# Fitting a nanobody to an aromatic site on a thioredoxin family protein

Exposed tryptophans offer a binder broad surfaces to cover, but here they lie close to lysines, an arginine and open backbone groups. The chemical problem is to bury the rings without leaving their polar neighbours cut off from water and short of partners. The target is a thioredoxin family protein from Chitinophagaceae, possibly a single domain of it, and the binder is a nanobody.

Target sequence: MKYLVLLLVICSLQARGADTTKLYNPYANAEKDLAALMIRAKAERKHVLVQIGGNWCVWCYKFNAMLQTDSTLKRMLEGSYILYHLNYSKENRNEAMLSRIGFPQRFGFPVLVVLDSAGNRLHTQDNTLLQKGNGYDFEKVKSFLYNWSPVALQACNYKES

Starting nanobody: QVQLVESGGGLVQAGGSLRLSCAASGLTFSKYVTGWFRQAPGKEREFVAAIFYDGSTDYADSVKGRFTISRDNSKNTQYLQMNSLKPEDTAVYYCAAGRHGDPWDPDGYDYWGQGTQVTVSS

This is the structural model for those sequences.
Amino acid sequence: MKYLVLLLVICSLQARGADTTKLYNPYANAEKDLAALMIRAKAERKHVLVQIGGNWCVWCYKFNAMLQTDSTLKRMLEGSYILYHLNYSKENRNEAMLSRIGFPQRFGFPVLVVLDSAGNRLHTQDNTLLQKGNGYDFEKVKSFLYNWSPVALQACNYKES
Amino acid sequence: QVQLVESGGGLVQAGGSLRLSCAASGLTFSKYVTGWFRQAPGKEREFVAAIFYDGSTDYADSVKGRFTISRDNSKNTQYLQMNSLKPEDTAVYYCAAGRHGDPWDPDGYDYWGQGTQVTVSS
């Protein structure tokens, strides 16, 4: 009885939480959020993977679902990146932030920007190049996550570079 | 071979109502963001309404409360119910479907109908 009531309360709180069913928060302060994530990324030796899109965006949900449900991709993502969903919608187009990270919206949505822990833009990924049929290509997404990871960019992994 | 075919336009007096329909072939509406745009003479094509991934809707401020967008996925058809029509609603109305673009911007849509004329007389 006691634990059943507690479980119901936990489920209720998650269902009403700021983003349990929604992928993006149109009212978030992206500058403040990314600043906090840069501190965490530095401490954890990770990059920040920024997924720009909105709650209106079918392919944004498909991409996020693949990253969260495939065990290999989820391990690679969590091992090397902090994922941030940067909102683009009528309520908030985040124009100042998008300008600072190189106008990635020109690729359509979703679009992916990789930042290092110092906030430098390492890569802008056209998400359509990762797609296959009505979903995403596993090998291309896996390669993308490895190629822009901190370990892949360390000079000590390359003898002559 | 994607086709979007609008119907239901016409001439109506101010305060009246019209219901626009858009039937799609060659694509499945439920897999797209779908919407309605309009273009009055001498003006740019502008956003009217859209249905998003989660079934939620949005409207231009100028039509909010008067227009209702809906979609019947079993018929692969979307609708625009237009109530309390005003002369400024006079335009060609276009059905649109898109996947990756900004749903409030005409350039964000991949497929378009040929349009249906709506004329609201004073």
């Amino acid at each position: 009885m006691k634990y059943l009531v507690l479980l119901l309360v936990i489920c209720s709180l998650q269902a009403r939480g700021a983003d349990t069913t929604k992928l993006y928060n149109p009212y978030a302060n992206a500058e403040k959020d990314l600043a906090a994530l840069m501190i965490r990324a530095k401490a954890e030796r990770k990059h920040v993977l920024v997924q720009i899109g909105g709650n209106w965006c079918v392919w944004c949900y498909k991409f996020n679902a693949m990253l969260q449900t495939d065990s290999t991709l989820k391990r690679m993502l969590e091992g090397s990146y902090i994922l941030y969903h940067l909102n683009y919608s009528k309520e908030n187009r985040n124009e100042a932030m998008l300008s600072r990270i190189g106008f990635p919206q020109r690729f359509g949505f979703p679009v992916l920007v990789v930042l290092d822990s110092a906030g430098n833009r390492l890569h802008t990924q056209d998400n359509t190049l990762l797609q296959k049929g009505n979903g995403y290509d596993f090998e291309k997404v896996k390669s993308f996550l490895y190629n822009w990871s901190p370990v892949a960019l360390q000079a000590c992994n390359y003898k002559e570079s | 071979q994607v086709q979007l075919v609008e119907s239901g336009g016409g001439l109506v007096q101010a305060g009246g109502s019209l219901r626009l329909s858009c039937a799609a072939s060659g694509l499945t509406f439920s897999k797209y963001v779908t919407g309605w745009f309009r273009q009055a003479p001498g003006k740019e094509r502008e956003f009217v309404a859209a249905i998003f991934y989660d079934g939620s809707t949005d409207y231009a401020d100028s039509v909010k409360g008067r227009f209702t967008i809906s979609r019947d996925n079993s018929k692969n058809t979307q609708y625009l119910q237009m109530n309390s029509l005003k002369p400024e609603d006079t335009a060609v109305y276009y059905c649109a479907a898109g996947r990756h673009g900004d749903p409030w911007d005409p350039d964000g849509y991949d497929y378009w109908g040929q349009g249906t004329q709506v004329t609201v007389s004073s």

All structures and outcomes here are model predictions rather than experimental findings. Residues are numbered sequentially along each chain, without an antibody numbering scheme. Each step edits the parent sequence, meaning the best design so far, and is compared with it.

## The aromatic contacts of CDR2 and CDR3

The first step is Y53N+R99N+W104F. In the starting binder, Y53 of CDR2 rests against the target's helical V58 and Y61. In CDR3, R99 lies along target W59, and W104 covers target W56, S89 and K90. Predicted binding is much weaker, and the variant cannot be placed reliably on the target. All three side chains shrink, so lost packing is a plausible cause, though no single edit can be blamed.

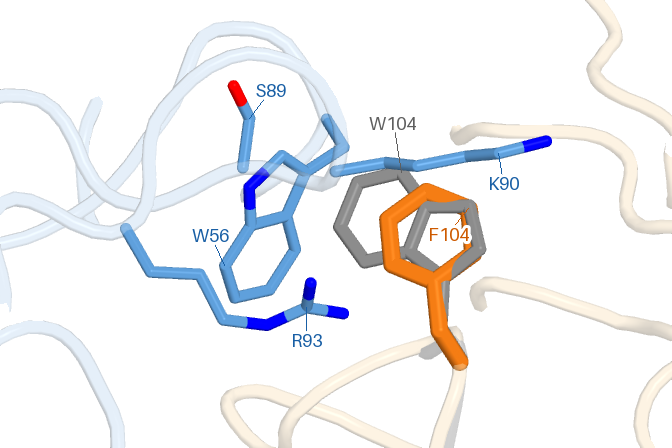
W104F is overlaid on the parent's pose near target W56, S89, K90 and R93, with the old side chain gray, the new one orange and target residues blue. Each close-up shows one of several predicted models, with close polar atoms joined by dashes; the text counts only contacts that most of the models share.

Next comes H100W alone. This CDR3 histidine touches target W59 and hydrogen bonds to the backbone of target F109 through both its own backbone and its side chain. The variant scores below the parent, and its pose is uncertain. Tryptophan is bulkier and carries its ring nitrogen in a different place, so it probably cannot reproduce the histidine's fit.

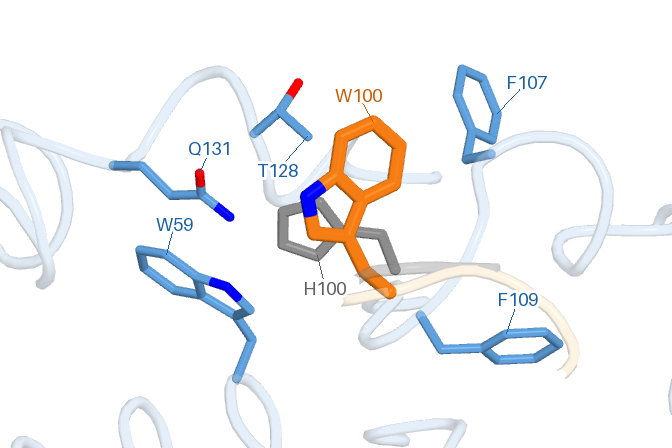
H100W is shown with target W59, F107, F109, T128 and Q131.

Y53L+R99Y+D102V revisits the binder's contacts with target V58, Y61 and W59. It also replaces CDR3's D102, which sits against target Y88, hydrogen bonds to it and forms a salt bridge with target R93. The combination underperforms badly in silico and yields no dependable pose. Valine can make neither polar bond, which offers one explanation, but the other edits may contribute.

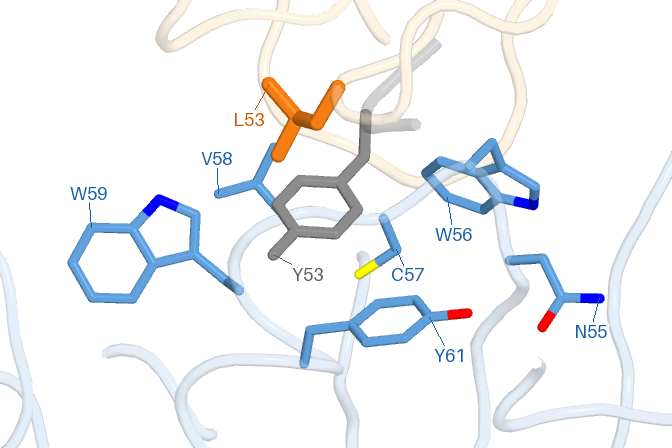
Y53L is overlaid on the parent's pose beside target N55, W56, C57, V58, W59 and Y61.

## The two flanks, at target K62 and K90

In K31N+D58S, the binder gives up a CDR1 lysine that only grazes target V58 and N134, and a CDR2 aspartate that forms a salt bridge with target K90. The pair is predicted to boost binding greatly and becomes the parent sequence. N31 hydrogen bonds to target K62, and its backbone bonds to target W59, while S58 merely brushes K90. Replacing a positive charge near K62 with a hydrogen bond acceptor may outweigh the lost salt bridge, although neither edit is tested alone.

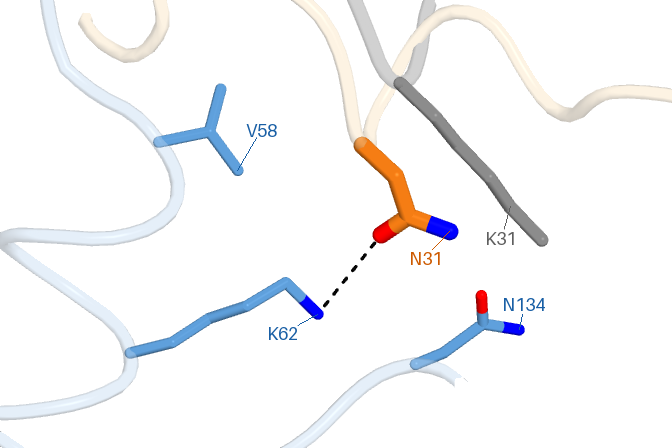
K31N is shown with target V58, K62 and N134.

## CDR3 and CDR1 around the target's tryptophans

H100I+W104Q changes two CDR3 rings. In the new parent, H100 bonds to the target's F109 backbone and touches W59 and T128, while W104 still covers target W56, S89 and K90. This variant scores far below the parent, with no trustworthy placement. Isoleucine has no side-chain hydrogen bonding group and glutamine offers little nonpolar surface, so either loss could matter.

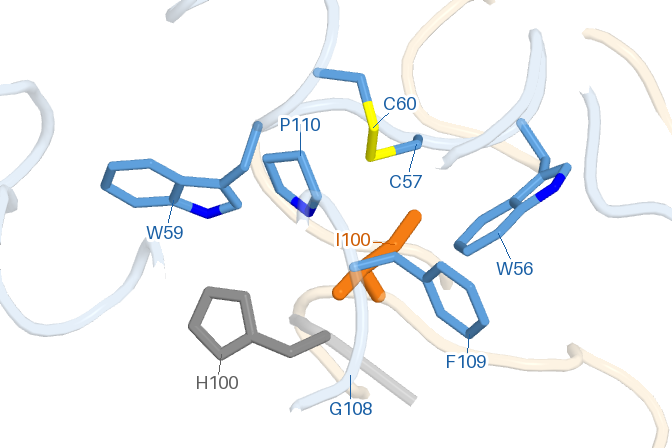
H100I is overlaid on the parent's pose among target W56, C57, W59, C60, G108, F109 and P110.

N31Q lengthens by one methylene the binder residue that bonds to target W59 and K62. Predicted binding is essentially unchanged, and the parent keeps N31. Q31 still reaches K62, but the backbone bond to W59 disappears, as does a salt bridge that the parent makes between binder D54 and target K22. Amides of either length seem acceptable here, and the lost contacts appear dispensable or compensated.

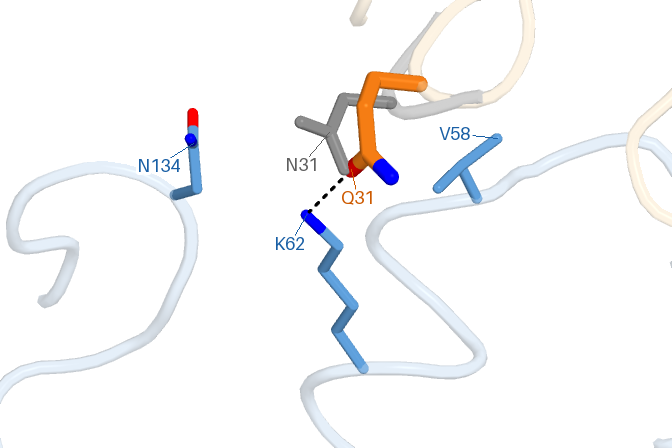
N31Q is shown with target V58, K62 and N134.

D102L replaces the binder aspartate that engages target Y88 and R93 with a hydrocarbon of similar shape. The edit is predicted to diminish binding sharply, and the modelled arrangement becomes unreliable. Because nothing else changes, this suggests that the carboxylate itself matters: leucine can fill space, but it cannot accept a hydrogen bond from tyrosine or balance an arginine's charge.

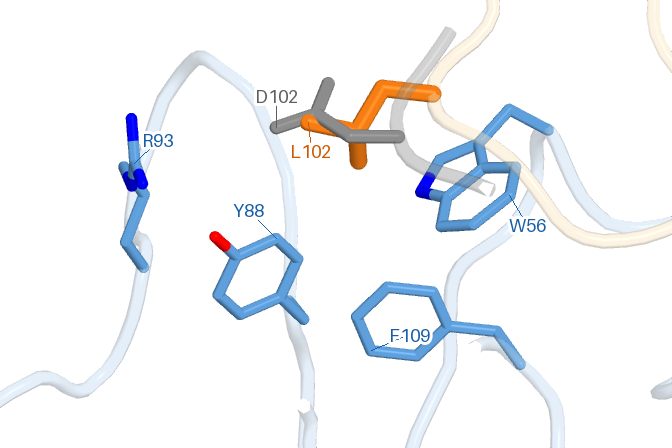
D102L is shown with target W56, Y88, R93 and F109.

Y32I+Y59N+P103F alters all three binder loops. Y32 makes glancing contact with target V58, Y59 bonds through its backbone to target K90, and P103 lies against target W56. Predicted binding is far weaker, and no clear pose emerges. Proline restricts the backbone, so replacing it may loosen CDR3, but the two tyrosines could equally be supporting the nanobody's own structure.

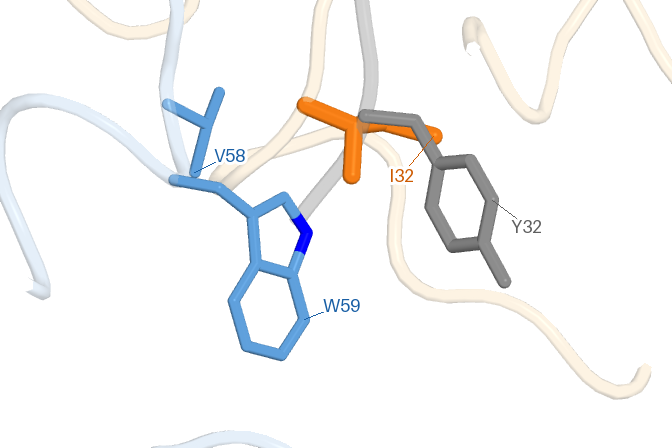
Y32I is overlaid on the parent's pose near target V58 and W59.

The following step is S30K+N31R+R99Y. Binder S30 only skims target V58, and N31 bonds to target W59 and K62. Binder R99 lies along W59 and, in this parent, also hydrogen bonds to target Q131. The variant underperforms in silico by a wide margin. Neither K30 nor R31 holds a lasting contact, Y99 keeps the W59 packing without the Q131 bond, and the bridge from binder D54 to target K22 is gone. Added positive charge near K62 is a likely liability, though its effect cannot be separated from that of R99Y.

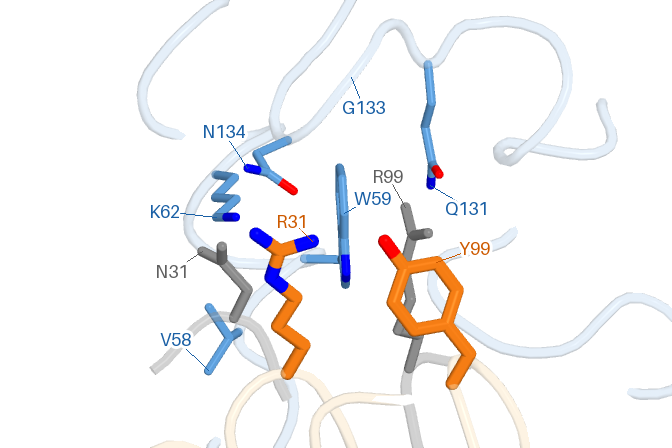
R99Y and N31R are shown with target V58, W59, K62, Q131, G133 and N134.

S30Q+P103I+W104Q changes that same lightly engaged serine together with both CDR3 residues that lie against target W56. It scores well below the parent, and its position on the target is unresolved. Losing the rigid proline and the broad indole together probably dismantles part of the cover over W56, while the role of Q30 is unknown.

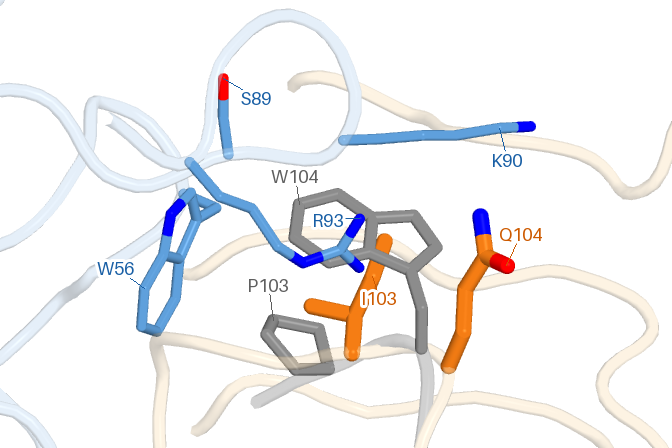
W104Q and P103I are overlaid on the parent's pose with target W56, S89, K90 and R93.

## CDR2 beside target W56

D54G removes the CDR2 side chain that forms the salt bridge with target K22. Predicted binding is much stronger, and the edit is carried forward. G54 makes no persistent target contact, but its neighbour Y53 gains a backbone-to-backbone hydrogen bond with target W56. Glycine can adopt backbone angles that other residues disfavor, so it may let the loop settle closer. An edit can thus act through the residue next door.

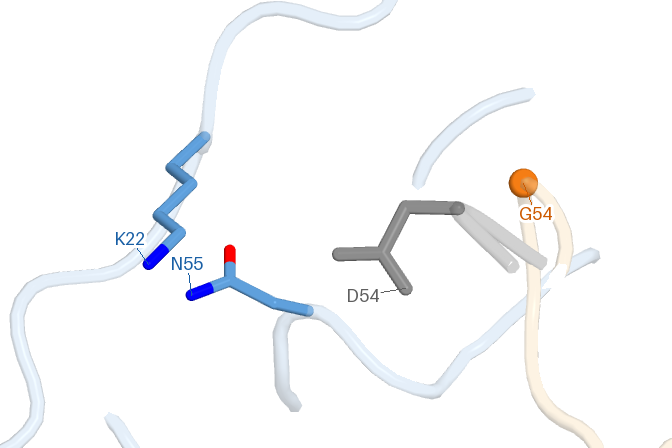
D54G is shown with target K22 and N55.

Y53V changes that neighbour, which now combines the W56 backbone bond with packing against target V58 and Y61. The edit is predicted to diminish binding substantially. V53 still touches V58 and Y61, but the backbone bond is lost. A short, branched side chain probably covers less surface and holds the loop differently, so touching the same residues need not mean fitting them equally well.

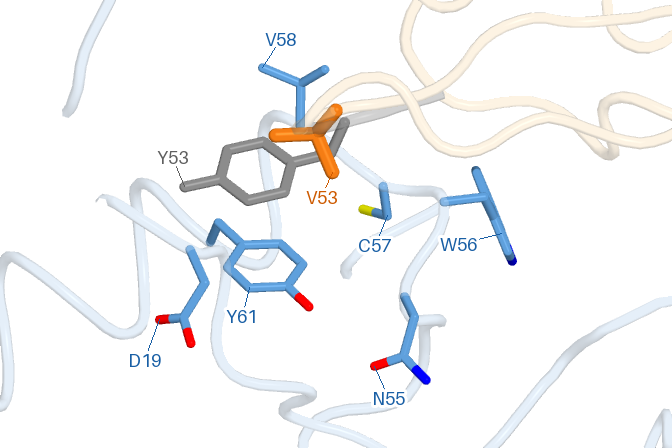
Y53V is shown with target D19, N55, W56, C57, V58 and Y61.

## The Y88 and R93 patch and the helix face

D102W puts a large ring in place of the binder aspartate paired with target Y88 and R93. It scores far below the parent, and the complex is too uncertain to read. Tryptophan can in principle stack with tyrosine or arginine, but, like leucine, it lacks the negative charge that this patch seems to favor.

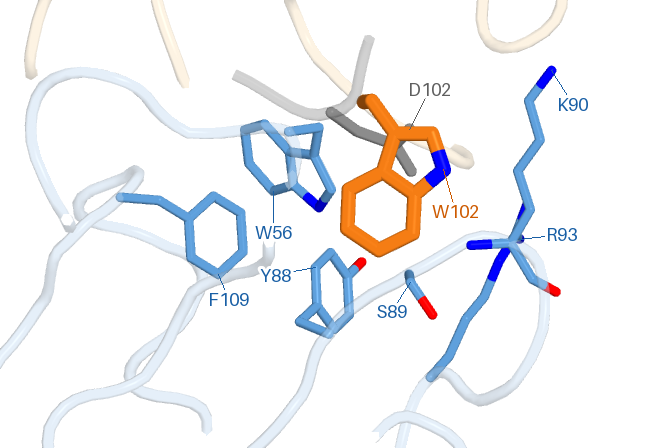
D102W is shown with target W56, Y88, S89, K90, R93 and F109.

N31F+F52D+Y53L spans CDR1 and CDR2. Binder N31 by now bonds to target N134 as well as W59 and K62, F52 lies against target W56, and Y53 holds its contacts with W56, V58 and Y61. Predicted binding falls steeply, with no credible pose. The edits put a nonpolar ring among polar partners, set a charge against a tryptophan and remove the tyrosine ring, and any of these could be costly.

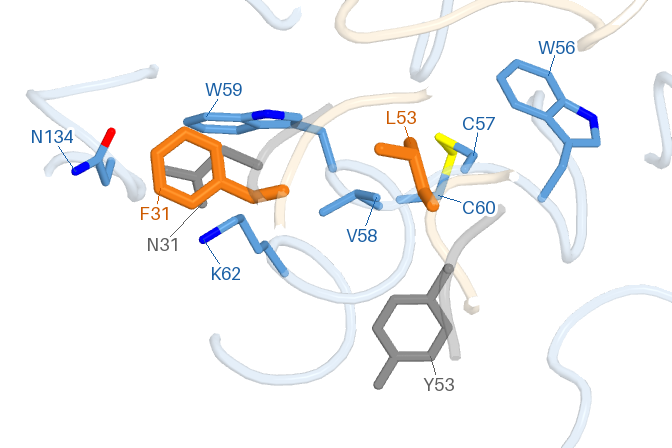
Y53L and N31F are overlaid on the parent's pose with target W56, C57, V58, W59, C60, K62 and N134.

N31F+R99V+D102S again replaces the binder's link to target K62 and N134, this time along with the arginine on target W59 and the aspartate at target Y88 and R93. It underperforms heavily in silico and has no well-defined placement. Serine is polar but short and uncharged, so the result fits a need for the carboxylate without isolating it.

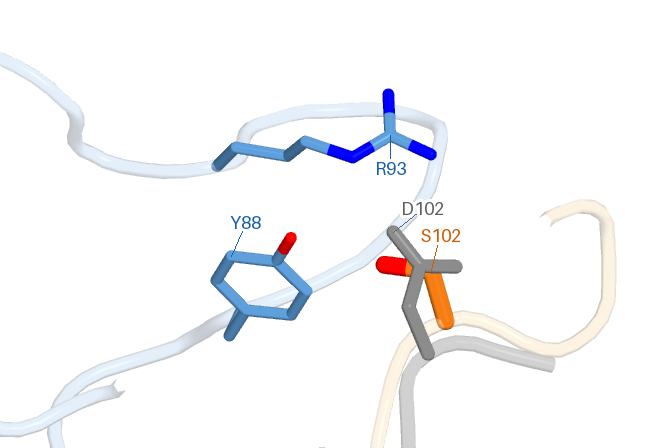
D102S is overlaid on the parent's pose near target Y88 and R93.

N31H+S58D+G98S changes the binder asparagine that bonds to target W59, K62 and N134, plus two residues without stable target contacts in this parent, S58 in CDR2 and G98 in CDR3. The variant outperforms the parent in silico, and all three edits are kept. H31 retains the asparagine's hydrogen bonds and adds packing against N134, D58 restores the original salt bridge with target K90, and S98 stays clear of the target. Either added contact could explain the gain, as could an indirect effect of S98 on its loop.

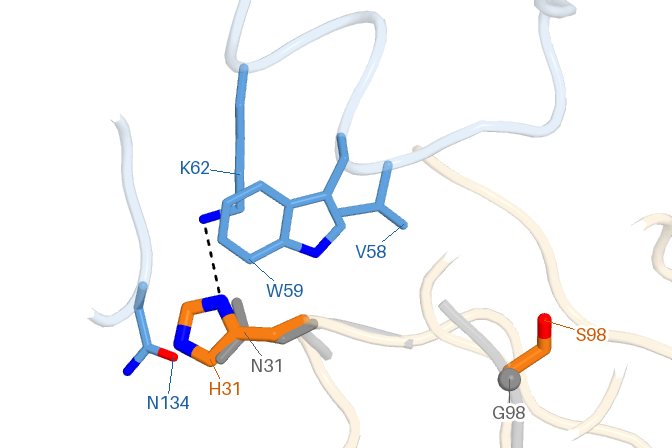
N31H and G98S are shown with target V58, W59, K62 and N134.

## What this target asks of a binder

The best design overall carries K31H+D54G+G98S relative to the start. It scores far above the starting nanobody, and its interface is modelled with confidence.

Final nanobody: QVQLVESGGGLVQAGGSLRLSCAASGLTFSHYVTGWFRQAPGKEREFVAAIFYGGSTDYADSVKGRFTISRDNSKNTQYLQMNSLKPEDTAVYYCAASRHGDPWDPDGYDYWGQGTQVTVSS

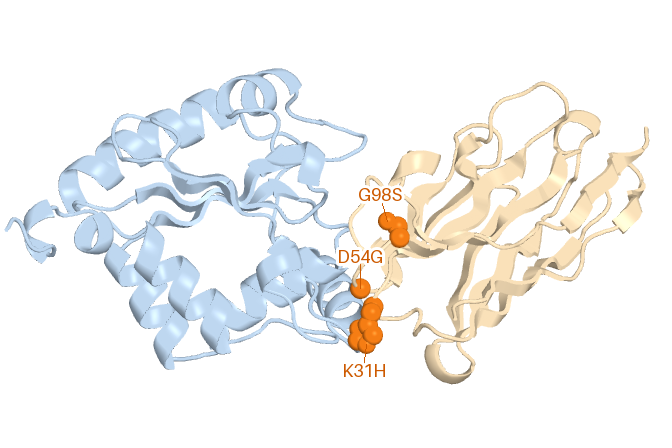
The final complex shows the target in pale blue and the binder in pale orange, with side chains that differ from the start as orange spheres.

The predictions favor keeping a nonpolar cover over target W56, supplied by binder V33, F52, P103 and W104, although none of these is tested alone. The same caution applies to binder R99, which lies along target W59 and finally bonds to Q131 and the G133 backbone.

Single edits give firmer guidance. The predictions favor tyrosine over valine at binder position 53, against target V58 and Y61, with glycine at 54 apparently allowing the backbone bond to W56. They favor the compact polar ring of H100 beside the target's F109 backbone, and the carboxylate of D102 at target Y88 and R93.

At the edges, binder position 31 appears to suit a neutral hydrogen bonding side chain, such as asparagine, glutamine or histidine, facing target K62. Aspartate at 58 complements target K90, though its separate value is unresolved. The predictions argue against nonpolar residues at 102, tryptophan at 100, stripping rings from around W56 and, more tentatively, positive charge in CDR1 near K62.